Interviewer: The target is a nucleotidyltransferase domain-containing protein from a Poribacteria bacterium, possibly a single domain of it: MDDWKRGQMMKQKKSMPEYLKQRLIDALIGKHLQRVIVFGSYARGDYDQYSDLDIIIVCNTKLPFVERFREFHQLFELLVYTPQEFEGMVERENPFIMQALEYGIDILT

The starting design is an 84-residue minibinder: MTMKELAVEMRKLIKELEETPMDEFKKIIDLAQKLLKVGVRLLRKNDEEGYDEEIEKDIEEAFKVYLERNEELTDSYQRKKAAQ

Predicted starting complex, target first:
Amino acid sequence: MDDWKRGQMMKQKKSMPEYLKQRLIDALIGKHLQRVIVFGSYARGDYDQYSDLDIIIVCNTKLPFVERFREFHQLFELLVYTPQEFEGMVERENPFIMQALEYGIDILT
Amino acid sequence: MTMKELAVEMRKLIKELEETPMDEFKKIIDLAQKLLKVGVRLLRKNDEEGYDEEIEKDIEEAFKVYLERNEELTDSYQRKKAAQ
Repeated sequence: MDDWKRGQMMKQKKSMPEYLKQRLIDALIGKHLQRVIVFGSYARGDYDQYSDLDIIIVCNTKLPFVERFREFHQLFELLVYTPQEFEGMVERENPFIMQALEYGIDILT
Repeated sequence: MTMKELAVEMRKLIKELEETPMDEFKKIIDLAQKLLKVGVRLLRKNDEEGYDEEIEKDIEEAFKVYLERNEELTDSYQRKKAAQ
């Protein structure tokens, strides 16, 4: 990578935009959720205007995996797990979840 | 992307996941994440733009593949870690 590209990439590292955080909170208002974790480029600070907002939601649900997305899919690219599923993946060091959590930000706290 | 384009991409990602060795962790993670994103987008479009039951079944299969591969990824990682 040349110096021009490196410098440009460093200028794009920044905190998650407040308007997106507020949009996410507004979309989730009234839902009973244990965790809402932003991961990927918005959590790392290397997002651009084309980046997806990647989100893990942890909540109690009896719905099959596919049906869970219908409660939330209107606005975001998200994954929905029960606390047992999420905690199990973390305990077993599932490579996908551990990568997502490296810079993940729980916005409910 | 249109529903047709998303469905094609989804099937392509399933095939790529099936063909990728499970010890290529970074590639499997990337493909699995892409599969989920395409599947969710297709699910949304199918709900909003003209529901097609066959598309719904294809989405369900994609999510089943994701869940199975994610579990296999964990097992493969644990076996490789134990062999070190």

Where do they meet?

Designer: The binder's second and third helices cover the target's hydrophobic Phe65, Val66, Phe69, Leu79, Pro95 and Phe96. Nearby lie charged target residues, including Asp52, Asp54, Glu67, Arg70, Glu77, Arg92 and Glu93. All structures and binding effects here are computed predictions, not laboratory measurements. Each design mutates the binder and is compared with its parent, the best design so far.

Interviewer: Histidine in place of Thr74, with asparagine in place of Gln78: gain, loss or neutral?

Designer: A large predicted loss, so the parent stays. His74 hydrogen-bonds to the target's Arg92, whereas threonine bonded to its Asn94. The shorter Asn78 loses glutamine's bond to the Arg92 backbone. Either mutation could be responsible.

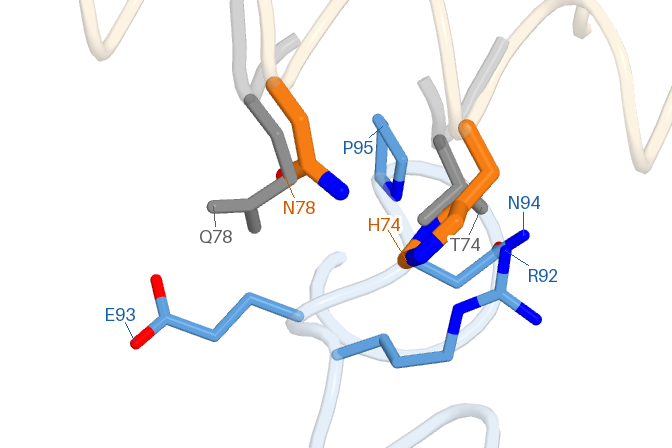
Histidine in place of Thr74 and asparagine in place of Gln78 near target residues Arg92 to Pro95, with old side chains gray, new ones orange and the target's blue. Dashes in these pictures mark polar contacts in a single prediction; a bond that most other predictions lack is treated as absent in the text.

Interviewer: With alanine in place of Glu56, does binding drop?

Designer: No, it holds steady in the model. Glu56 forms a salt bridge with the target's Arg70 but sits near its like-charged Glu67. Alanine removes both attraction and repulsion, which may cancel. We keep the parent.

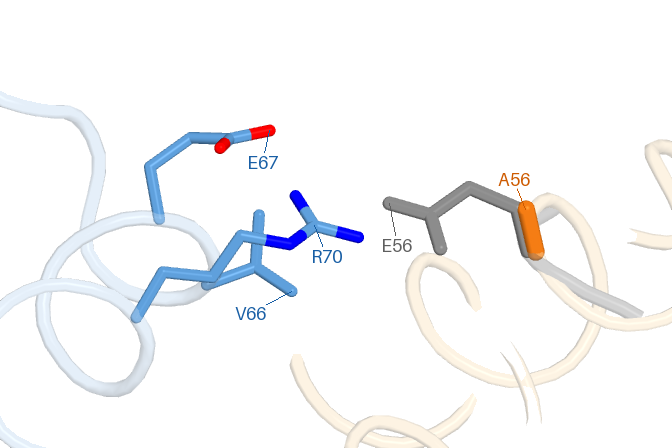
Alanine in place of Glu56, with target Val66, Glu67 and Arg70.

Interviewer: Up, down or flat after leucine in place of Phe63?

Designer: Predicted flat, so phenylalanine stays. Its ring lies against the target's Phe65, Val66 and Phe69. Leucine touches only Val66, while the binder's Tyr66 picks up target Leu79. A smaller hydrophobic side chain apparently suffices.

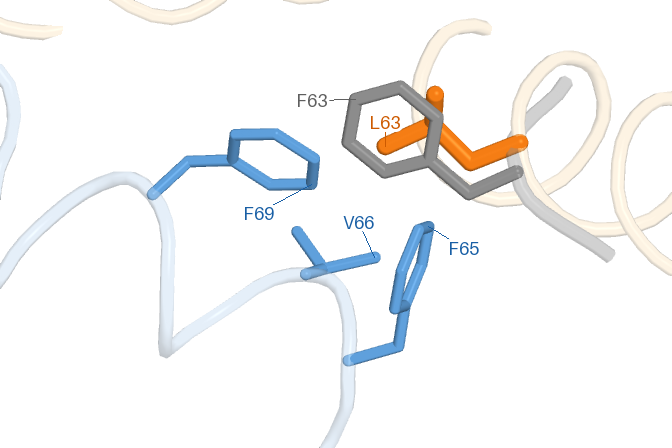
Leucine in place of Phe63, with target Phe65, Val66 and Phe69.

Interviewer: Do leucine in place of Arg41 and asparagine in place of Phe63 tighten or loosen the modelled complex?

Designer: They loosen it greatly and are discarded. No reliable bound arrangement emerges, so new contacts can't be read. Leucine cannot replace arginine's salt bridges to the target's Asp52 and Glu77, and polar asparagine probably suits the hydrophobic patch poorly.

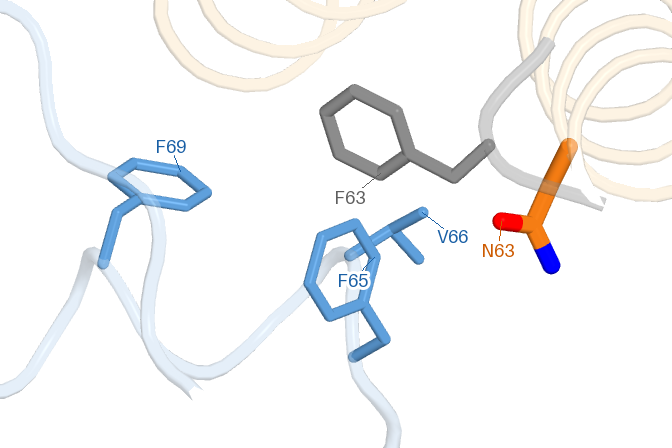
Asparagine in place of Phe63, with target Phe65, Val66 and Phe69.

Interviewer: Give me a call on aspartate in place of Glu71: keep, cut or indifferent?

Designer: Indifferent; predicted binding is flat and the parent stands. The shorter acid loses the salt bridge to the target's Arg92. The binder's Asp75 also pairs with that arginine, perhaps making Glu71 dispensable.

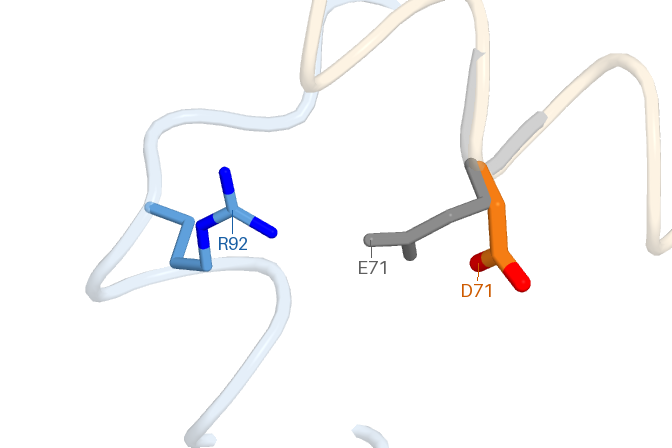
Aspartate in place of Glu71, with target Arg92.

Interviewer: How would you label isoleucine in place of Val40 with tyrosine in place of Glu60?

Designer: A predicted gain, and this becomes the parent. Ile40 meets the target's Phe69 as valine did, with one more carbon. Glu60 sat near the target's negative Glu67; tyrosine hydrogen-bonds to it and rests against target Val66. Relieving repulsion plausibly helps, though neither mutation appears alone.

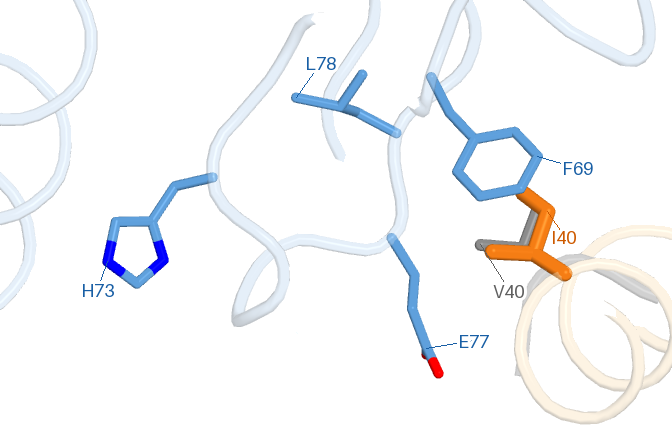
Isoleucine in place of Val40, with target Phe69, His73, Glu77 and Leu78.

Interviewer: Judge leucine in place of Ala32: does binding drop?

Designer: No, it climbs in the prediction, and Leu32 is carried forward. Alanine made no lasting contact, whereas leucine reaches the target's Phe96, which the binder's Gln33 also touches again. Covering that ring probably buries more hydrophobic surface.

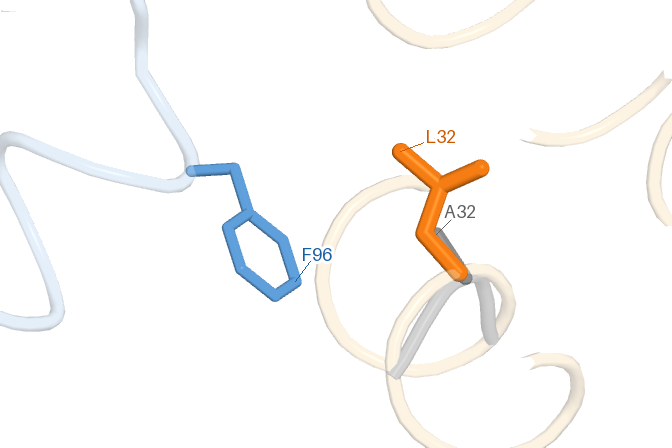
Leucine in place of Ala32, with target Phe96.

Interviewer: Arginine in place of Leu36, and phenylalanine in place of Arg44: up, down or flat?

Designer: Up, by prediction, giving a new parent. Leu36 touched the target's Phe65 and Leu79. Arginine's long chain keeps Leu79 while its charged tip pairs with target Asp54 and hydrogen-bonds to the Glu77 backbone. Phe44 extends arginine's packing on target His73 to Phe69 and Arg70. Either mutation could supply the gain, which comes despite Leu32 losing its Phe96 contact.

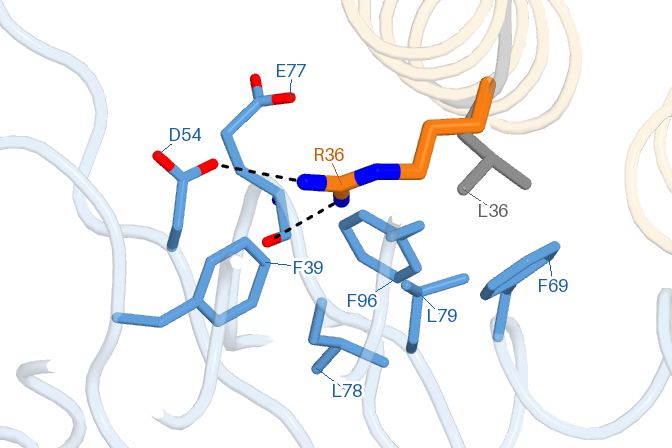
Arginine in place of Leu36, with target residues including Asp54, Glu77 and Leu79.

Interviewer: Do valine in place of Phe44 and lysine in place of Tyr77 tighten or loosen things?

Designer: They loosen the modelled complex, so neither is retained. Val44 keeps the target's His73 but loses Phe69 and Arg70. Lys77 keeps target Pro95 but loses tyrosine's packing and hydrogen bond with Glu93. Both rings may supply useful surface.

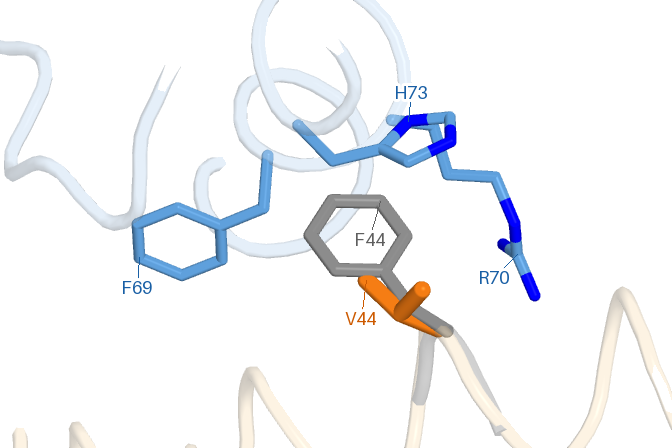
Valine in place of Phe44, with target Phe69, Arg70 and His73.

Interviewer: Your call on isoleucine in place of Phe63 plus methionine in place of Leu73?

Designer: Indifferent; computed binding is level and the parent remains. Ile63 holds the target's Phe65 and Val66 while giving up Phe69, and Met73 covers target Pro95 as leucine did. Both positions stay hydrophobic. The binder's Arg36 loses its polar contacts without evident cost.

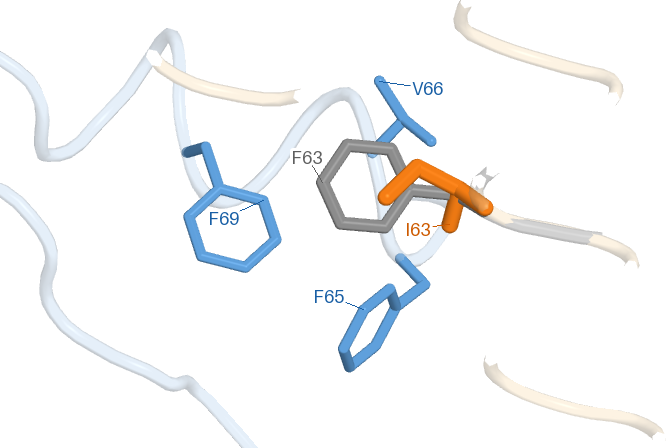
Isoleucine in place of Phe63, with target Phe65, Val66 and Phe69.

Interviewer: Is glutamine in place of Thr74 a gain, a loss or neutral?

Designer: Neutral in the model, so threonine stays. Glutamine preserves the packing against the target's Arg92 and Asn94, and the Asn94 hydrogen bond that histidine lacked. The binder's Tyr77 loses target Glu93, but new contacts with target Phe96 may compensate.

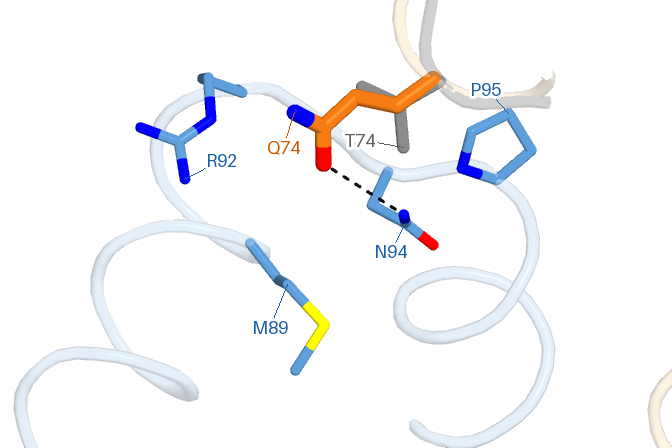
Glutamine in place of Thr74, with target Met89, Arg92, Asn94 and Pro95.

Interviewer: Does binding drop with aspartate in place of Phe63 and alanine in place of Asn70?

Designer: Yes, predicted binding drops steeply, and we keep the parent. The model finds no convincing placement for the binder. Burying a charge against the target's Phe65, Val66 and Phe69 is likely costly, and alanine lacks the amide that bonded to target Asn94.

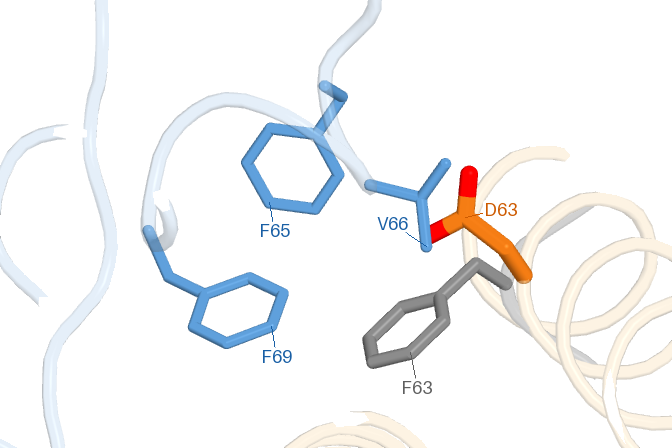
Aspartate in place of Phe63, with target Phe65, Val66 and Phe69.

Interviewer: Which way does binding go with phenylalanine in place of Leu67 and leucine in place of Gln78?

Designer: Down in the prediction, so both are rejected. Phe67 fails to keep leucine's contact with the target's Phe65. Leu78 only grazes target Arg92, and its side chain cannot hydrogen-bond to that backbone. Both designs replacing Gln78 fare worse, though each carries another mutation.

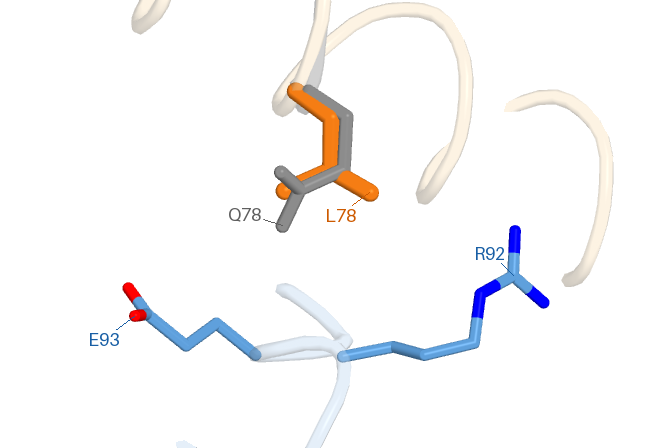
Leucine in place of Gln78, with target Arg92 and Glu93.

Interviewer: Does alanine in place of Phe25 tighten or loosen the complex?

Designer: Neither; modelled binding is essentially unchanged, and the parent stands. Neither side chain makes sustained contact with the target, which probably explains the tolerance.

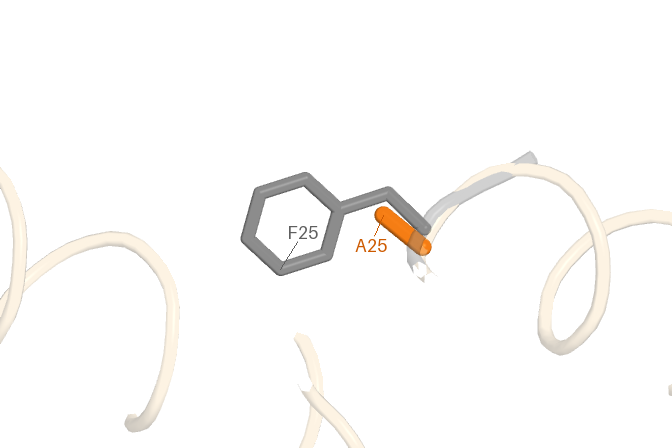
Alanine in place of Phe25, with no target residue close enough to draw.

Interviewer: Keep, cut or indifferent on glutamine in place of Tyr60 with arginine in place of Lys81?

Designer: Indifferent; expected binding is flat, so the parent continues. Gln60 still touches the target's Val66 but loses the hydrogen bond to Glu67, and Arg81 preserves lysine's salt bridge with target Glu93. Being uncharged may matter more at position 60 than being aromatic.

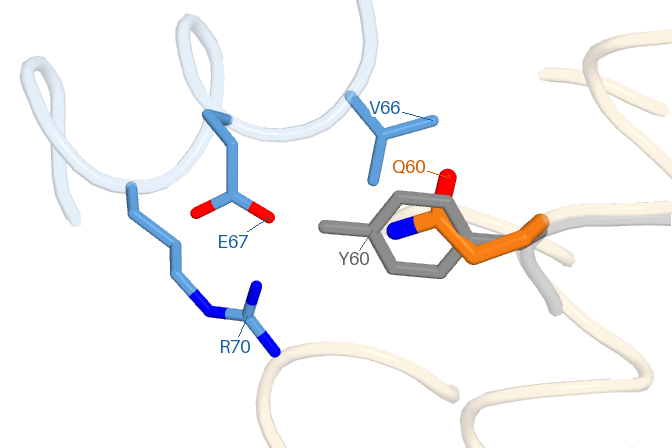
Glutamine in place of Tyr60, with target Val66, Glu67 and Arg70.

Interviewer: Label methionine in place of Ile29 together with methionine in place of Tyr77.

Designer: A predicted loss; neither goes forward. Met29 retains the target's Pro95 and Gln99 but loses Phe96. Met77, like lysine earlier, keeps target Pro95 and loses Glu93. Since the Gln74 design tolerates losing that same contact, it may not be the whole explanation.

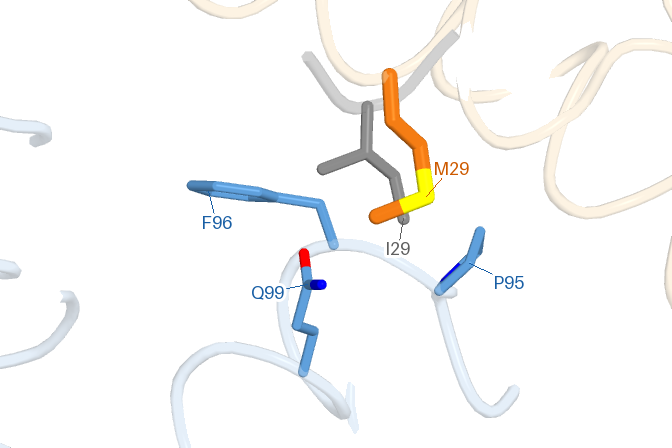
Methionine in place of Ile29, with target Pro95, Phe96 and Gln99.

Interviewer: With asparagine in place of Tyr66 and serine in place of Asn70, does binding drop?

Designer: Yes, sharply in the model, so the parent stays. Asn66 gives up tyrosine's packing against the target's Phe65 and Leu79. Ser70 keeps a hydrogen bond to target Asn94, but the backbone bond disappears. Lost hydrophobic cover is a plausible cause, though the mutations can't be separated.

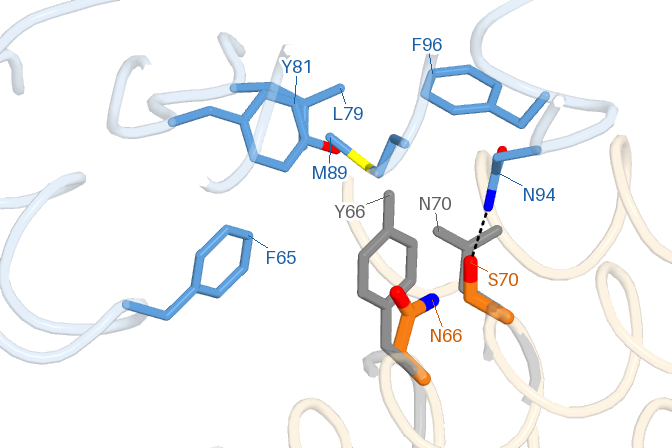
Asparagine in place of Tyr66 and serine in place of Asn70, with target residues including Phe65, Leu79 and Asn94.

Interviewer: Which design comes out best overall?

Designer: The one carrying Leu32, Arg36, Ile40, Phe44 and Tyr60, predicted to bind far better than the start, with a confidently modelled interface: MTMKELAVEMRKLIKELEETPMDEFKKIIDLLQKLRKVGIRLLFKNDEEGYDEEIEKDIYEAFKVYLERNEELTDSYQRKKAAQ

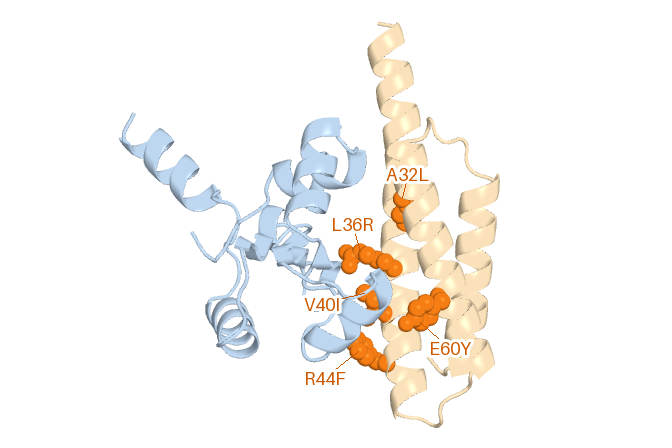
The final complex, target pale blue and binder pale orange, with side chains that differ from the start as orange spheres.

Interviewer: What does this target want from a binder?

Designer: The predictions favor hydrophobic cover over the target's Phe65, Val66, Phe69 and Leu79, supplied by the binder's Ile40, Phe44, Tyr66, Leu67 and position 63, where phenylalanine, leucine or isoleucine serves. They favor Ile29, Leu32 and Tyr77 around the target's Pro95 and Phe96, although Leu32's contact comes and goes.

In the preferred design, the binder's positive Arg36, Lys37 and Arg41 face the target's Asp52, Asp54 and Glu77, and an uncharged residue at 60 sits beside target Glu67. The binder's Asn70, Gln78 and threonine or glutamine at 74 supply hydrogen bonds along the target's Arg92 to Asn94.

The predictions argue against polar or charged residues at binder position 63, removing the rings at 44, 66 and 77, and replacing the amides at 70 and 78. Those warnings all come from paired mutations, so each individual preference remains an inference.